# Designing a nanobody against a Verrucomicrobiales carrier domain-containing protein

The target is a carrier domain-containing protein from Verrucomicrobiales.

Target sequence: MPQAPITPDSVIELLTSEHILEPQEPIAPDTDLFTLGLDSMAMMQLLLQIEERFRLSVSPAEMTRDRFATAGALASFLGEKRRLAA

Starting nanobody, numbered sequentially along the chain: EVQLVESGGGLVQPGGSLTLSCAASGFIFRLADTAWYRQAPGKKRELVAGIYSDGSTKYMDSVKGRFTISRDNAKNSVYLQMNSLRAEDTAVYYCATLQPLIDASGIEIFFFLWGQGTLVTVSS

Here is the predicted structure of the unmutated complex.
């Protein structure tokens, strides 16, 4: 079943459309998400949406801070994870 | 063994009350942020209430004034007191935790865990 690539833009769209973050300005791929309010509750919601939209489960060992720090980093991690799962 | 176990679900009449419990084992609970989520049939899982490790709380609007989240670090447990229950509160309720850790290799990670869920049915 083909799926669209996971990109920084698709991560940004997920963060805003699901109201995980409520930024005053557009999010860029290198914007620090923790500074924008990606706290524990937002991260739990993000992980739920990753599973629902991208059909990926992220284990605790994979959840490093740098992978979640920006939309660019998160998209790269999720894209590689999907590729290795195939 | 690292796990979260929910309990306290059941069948209750509209207007009734239930207390849900989430018991943690195998990790340092007092540093974790914890939330209750619920999922009704055919619906997305949604945040109900959360409690941060510092004791601050948040609630979804539809449960404010009816539900109370609390924690007991000595018992490694979080509770959800549900009062004035309505039919629309029927769902499987899940607890989840997230906390920052430094792993064995010195890398900062986020430890995230879901429980298995407990069913709450509100019906006449």
């Amino acid at each position: 079943m083909p799926q669209a690539p996971i990109t920084p833009d698709s991560v940004i769209e997920l963060l805003t459309s699901e109201h995980i973050l409520e930024p005053q300005e557009p999010i860029a791929p290198d914007t620090d998400l923790f500074t924008l309010g990606l706290d524990s509750m937002a991260m739990m919601q993000l992980l739920l949406q990753i599973e629902e939209r991208f059909r990926l489960s992220v284990s605790p060992a994979e959840m490093t801070r740098d992978r979640f720090a920006t939309a660019g980093a998160l998209a790269s991690f999720l894209g590689e994870k999907r590729r290795l799962a195939a | 063994e690292v796990q979260l176990v929910e309990s306290g679900g059941g069948l209750v009449q509209p207007g009734g009350s239930l207390t849900l419990s989430c018991a943690a084992s195998g990790f340092i609970f007092r540093l974790a942020d914890t939330a209750w989520y619920r999922q009704a049939p055919g619906k997305k899982r949604e945040l109900v209430a959360g409690i941060y490790s510092d004791g601050s709380t948040k609630y979804m609007d539809s449960v404010k004034g009816r539900f109370t989240i609390s924690r007991d670090n000595a018992k490694n447990s979080v509770y959800l007191q549900m009062n004035s229950l309505r039919a629309e509160d029927t769902a499987v309720y899940y607890c989840a935790t997230l906390q920052p850790l430094i792993d064995a290799s010195g890398i900062e990670i986020f430890f995230f865990l879901w429980g298995q869920g407990t069913l709450v049915t509100v019906s006449s």

All structures and binding effects described here are predicted by computation, not measured in a laboratory.

1. Do the nanobody mutations I51V, L98R and F110W damage binding? Ile51 only grazes target Met41, Leu98 rests on target Ser40, Met43 and Met44, and Phe110 lies against target Phe34, Met43, Met63, Thr64 and Arg65. They do: predicted binding suffers badly. Arg98 hydrogen-bonds to Ser40 but leaves both methionines, Trp110 packs against only Phe34 and Met43, and binder Glu108 loses its salt bridge to Arg65. Poorer packing by the CDR3 loop is a likely cause, though no single mutation can be blamed.

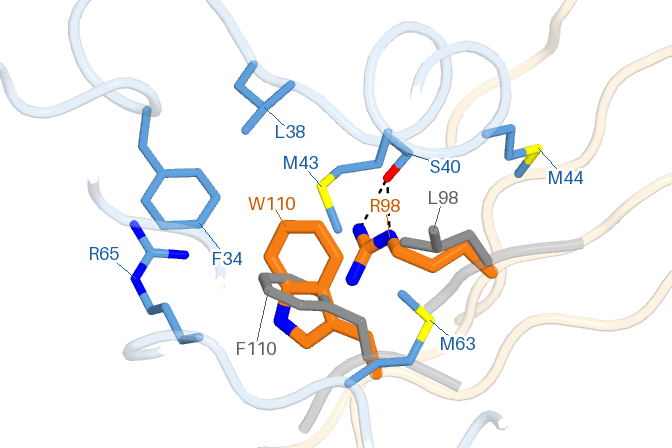
F110W and L98R near target Phe34, Ser40, Met43 and Met63, with old side chains gray, new ones orange and target residues blue. Dashes in these pictures mark polar contacts in a single prediction; a bond that most other predictions lack is treated as absent in the text.

2. What is the effect of F110N alone, which replaces the ring lying against target Phe34 and Met43 with a small polar amide? Unfavourable: modelled binding suffers. Asn110 keeps the backbone hydrogen bond and packing with target Met63 but loses the ring's other partners. This largely nonpolar patch seems to need a bigger side chain to cover it.

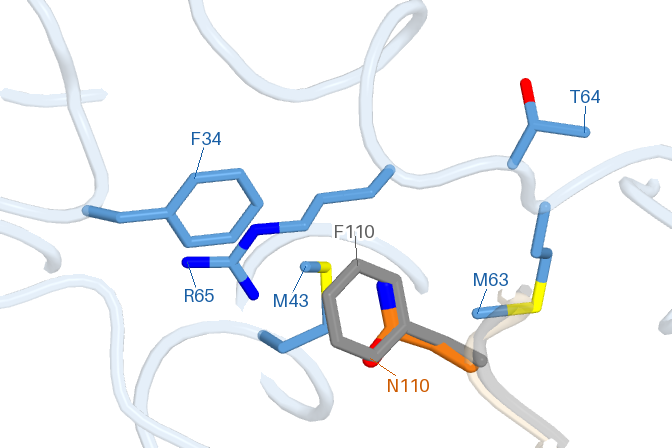
F110N beside target Phe34, Met43 and Met63.

3. Is binding gained or reduced with I109R, at a CDR3 position touching target Met63 and Thr64? Gained, by prediction, and this design becomes the running best. Arg109 stays against Thr64, gives up Met63 and hydrogen-bonds to the backbone of target Ala61. Its long side chain probably helps by reaching a carbonyl oxygen with a donor group, which isoleucine lacks.

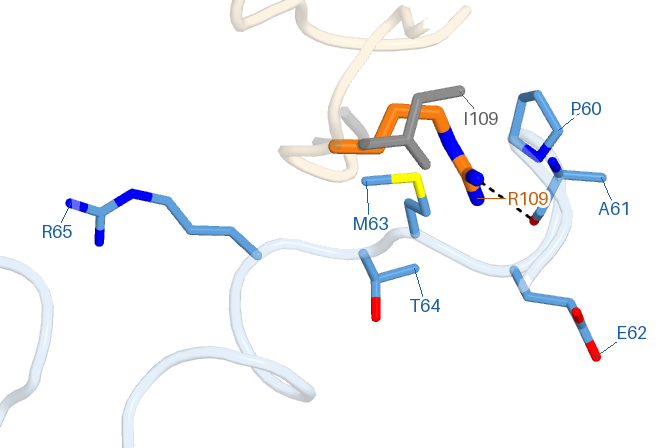
I109R beside target Ala61, Met63 and Thr64.

4. Is the L98Q variant, altered where CDR3 meets target Ser40, Met43 and Met44, predicted to bind more tightly than the running best? No, it is expected to bind about as tightly, and Leu98 stays. Gln98 retains Ser40 and Met43 but loses Met44, while small contacts shift elsewhere. The position apparently tolerates a neutral polar side chain of similar size.

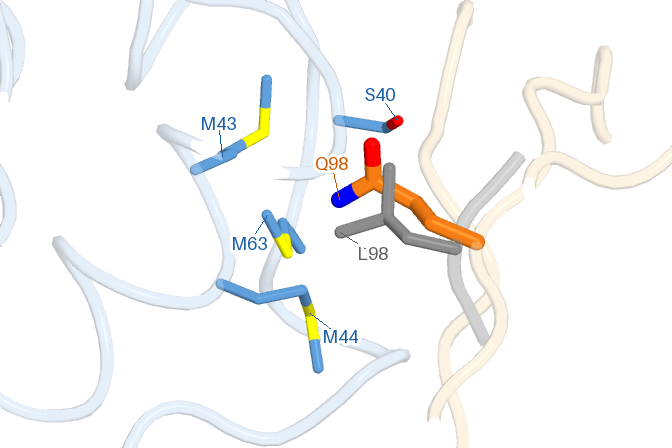
L98Q beside target Ser40, Met43 and Met44.

5. Does F112Y, which adds a hydroxyl to the CDR3 ring contacting target Met44, Leu47 and Met63, harm binding? It doesn't; computed binding improves, and the mutation is carried forward. Tyr112 keeps those contacts, adds target Ser59 and Pro60, and hydrogen-bonds to the backbone of target Val58. Binder Trp114 also reaches Met44. The gain plausibly comes from adding a polar anchor without giving up aromatic packing.

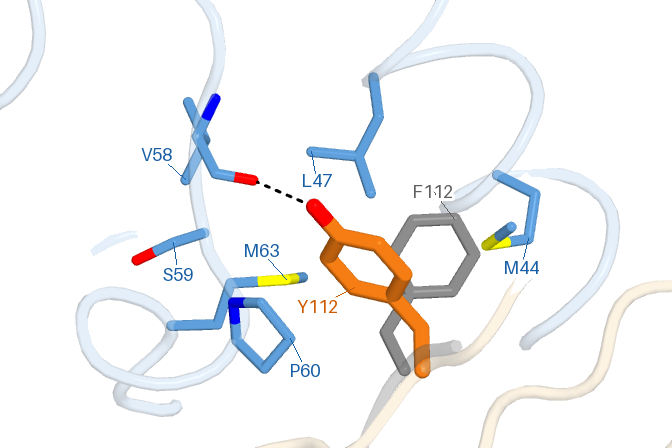
F112Y among target Met44, Leu47, Val58, Pro60 and Met63.

6. How does binding respond to D33E, which lengthens a CDR1 residue hydrogen-bonded to target Ser40? The predicted effect is neutral, so Asp33 remains. Glu33 also bonds to and rests against Ser40, which suggests that the extra length fits but adds nothing.

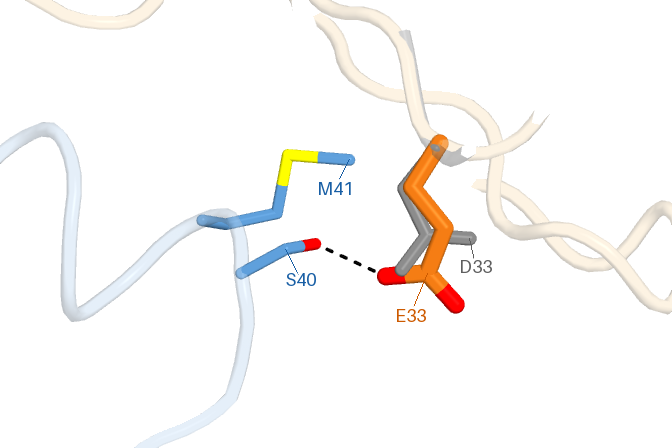
D33E beside target Ser40 and Met41.

7. Is binding gained or reduced when R109T replaces the arginine that touches target Thr64 and bonds to the Ala61 backbone? Reduced, in the model, and Arg109 stays. Thr109 still meets Thr64, but the hydrogen bond is gone. Threonine can donate such a bond, yet is probably too short to do so here.

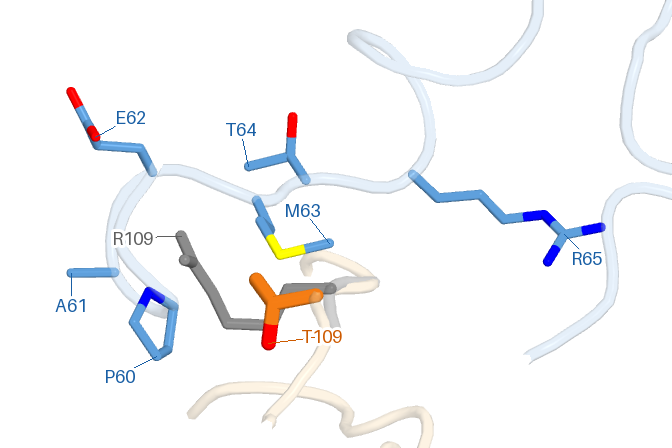
R109T beside target Ala61 and Thr64.

8. Is a design with D33N, A35V and Y112F predicted to bind more tightly than the running best? Asp33 bonds to target Ser40, Ala35 touches target Met41, and Tyr112 is anchored to the target's Val58 backbone. No, it is expected to bind far less tightly. Asn33 keeps its bond and Val35 adds target Met44, but Phe112 loses the anchor along with target Leu47, Ser59 and Pro60. Undoing the earlier tyrosine gain probably contributes, although the CDR1 mutations may add to the cost.

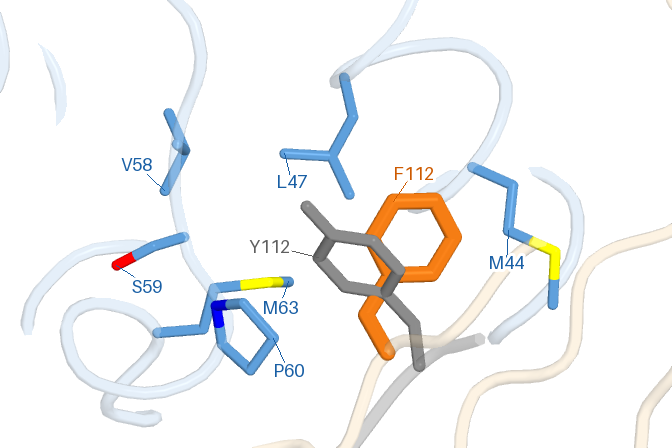
Y112F among target Leu47, Val58, Ser59 and Pro60.

9. Do D33H, G50W and R109I together damage binding? Asp33 and Arg109 hydrogen-bond to target Ser40 and Ala61 respectively, while Gly50 in CDR2 scarcely reaches target Met41. They don't; predicted binding is stable, and the running best stands. His33 still bonds to Ser40, Ile109 loses the Ala61 bond, and Trp50 spreads over target Ser40, Met41 and Met44. New contacts may offset the loss of arginine, but this combination cannot separate the effects.

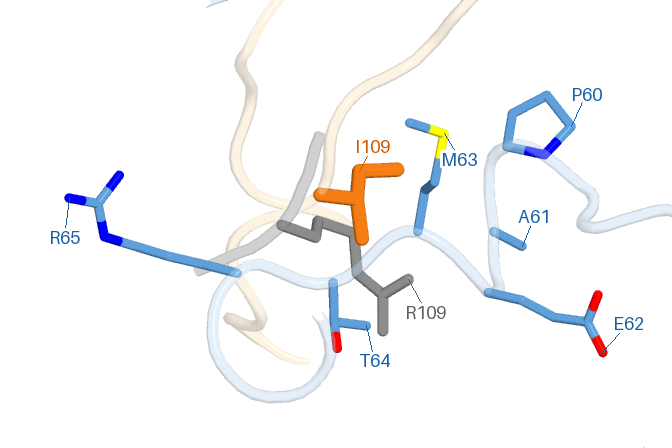
R109I beside target Ala61, Met63 and Thr64.

10. What does I28T do to binding, given that this CDR1 isoleucine has no lasting contact with the target? Computed binding is essentially unaltered, and the mutation is dropped. Thr28 also stays clear of the target, so its added polarity presumably has nothing to act on.

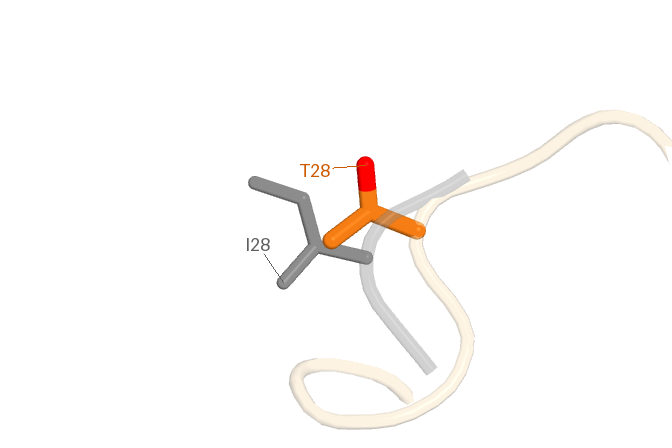
I28T, with no target residue near enough to be drawn.

11. Is binding gained or reduced with K58Y, at a CDR2 lysine leaning on target Met41? Neither; the prediction is about the same, and Lys58 is retained. Tyr58 makes no persistent contact, while binder Leu47 picks up target Gln45. The lysine's contact appears to be dispensable.

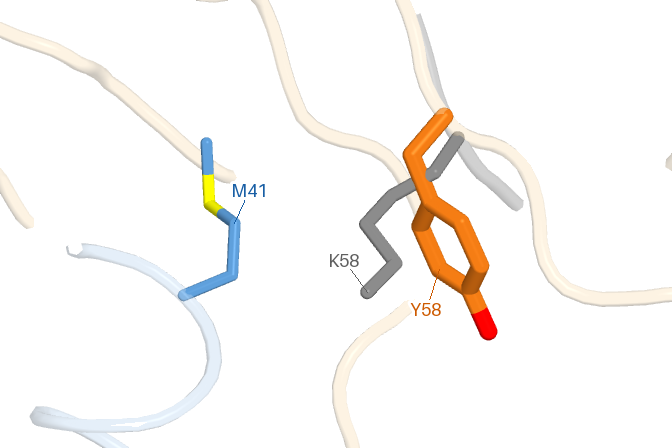
K58Y near target Met41.

12. Is the variant with T34M, T57I and A96S expected to bind more tightly than the running best? Thr34 in CDR1 brushes target Met41, Thr57 in CDR2 has no regular partner, and Ala96 in CDR3 skims target Met44. Yes, it is predicted to bind more tightly, and all three are carried forward. The new residues touch the target no more than the old ones, and the only added contact is binder Leu47 against target Gln45. The contacts do not clearly explain the gain or show which mutation supplies it.

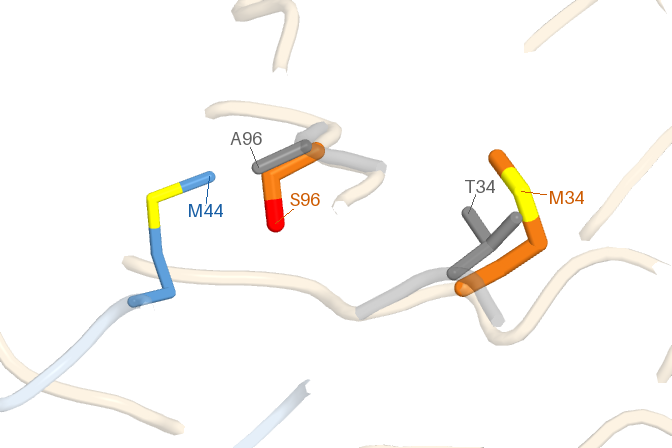
T34M and A96S near target Met44.

13. Does I51M, at a CDR2 residue in only glancing contact with target Met41, weaken binding? It doesn't; modelled binding holds steady, and Ile51 stays. Met51 is just as peripheral, so trading one nonpolar side chain for another likely leaves the interface alone.

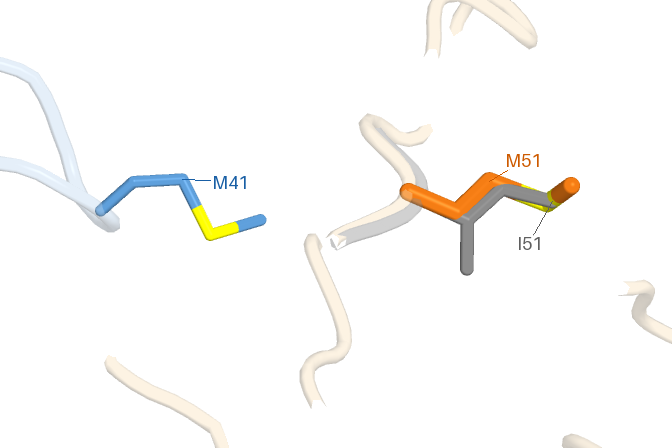
I51M near target Met41.

14. What is the combined effect of G50P, F110L and L113Y? Gly50 and Leu113 hardly meet target Met41 and Met44 respectively, whereas Phe110 sits against target Phe34, Met43, Met63 and Arg65. Strongly unfavourable: predicted binding falls far below the running best. Pro50 gains Met41 and Tyr113 stays marginal, but Leu110 holds only Met63. The resemblance to F110N suggests that nonpolar character alone cannot replace the ring, though proline may also strain the nanobody's backbone.

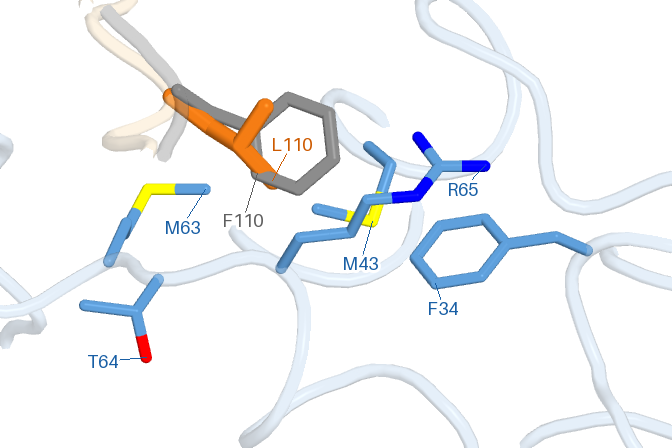
F110L beside target Phe34, Met43, Met63 and Arg65.

15. Is binding gained or reduced with R109Y, where the arginine now bonds to the backbones of target Pro60 and Ala61 and rests on Thr64? Reduced, according to the prediction, so the mutation is discarded. Tyr109 loses those bonds and only skims the surface. Its rigid ring probably cannot place a donor where flexible arginine does.

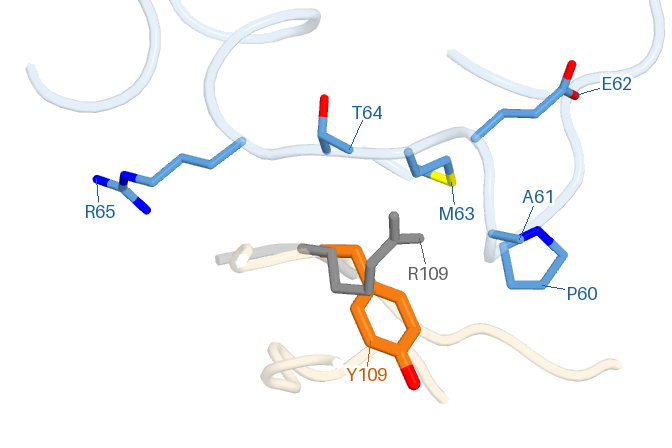
R109Y beside target Pro60, Ala61 and Thr64.

16. Does L113K damage binding by putting a charge on a CDR3 residue that just brushes target Met44? It doesn't; expected binding is stable, and the running best is unchanged. Lys113 makes equally little contact, so its charge can probably remain in water.

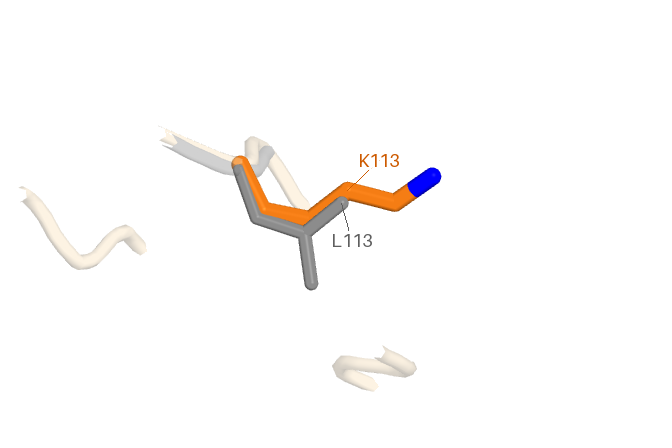
L113K, with no target residue close enough to be shown.

The best design overall is design 12, which carries T34M, T57I, A96S, I109R and F112Y. It is predicted to bind far better than the starting nanobody, with a confidently modelled interface.

Final sequence: EVQLVESGGGLVQPGGSLTLSCAASGFIFRLADMAWYRQAPGKKRELVAGIYSDGSIKYMDSVKGRFTISRDNAKNSVYLQMNSLRAEDTAVYYCSTLQPLIDASGIERFFYLWGQGTLVTVSS

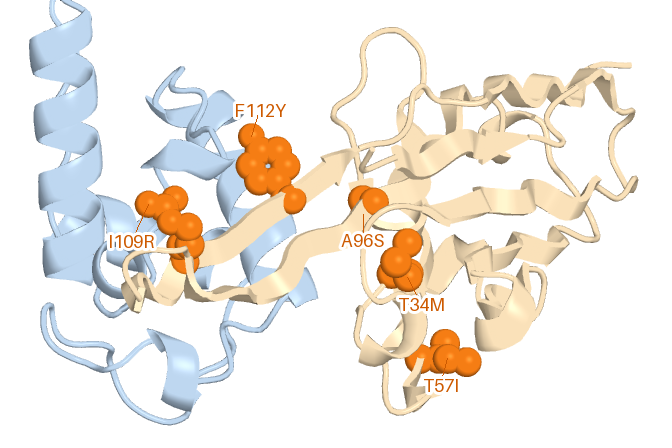
The final complex, with the target pale blue, the nanobody pale orange and the side chains that differ from the start as orange spheres.

The predictions favour a binder whose CDR3 covers the target's methionine-rich surface and hydrogen-bonds to the backbone beside it. Binder position 110 does best with phenylalanine, against target Phe34, Met43 and Met63. Position 112 prefers tyrosine, which combines packing around target Met44 and Leu47 with a bond to the Val58 backbone. Position 109 prefers arginine, a long, flexible donor that reaches target Pro60 and Ala61. Around these, binder Glu108 pairs with target Arg65, Tyr52 bonds to target Asp39, and framework Tyr37 and Trp114 cover target Met44 and Leu48.

In the models, binder position 33 accepts either acidic residue as a partner for target Ser40, and position 98 accepts leucine or glutamine. Positions 28, 51, 58 and 113 are indifferent to the single mutations tried. The predictions argue against removing the hydroxyl at 112, putting isoleucine, threonine or tyrosine at 109, or putting asparagine at 110. Leucine or tryptophan at 110, arginine at 98 and proline at 50 also call for caution, although each is seen only alongside other mutations.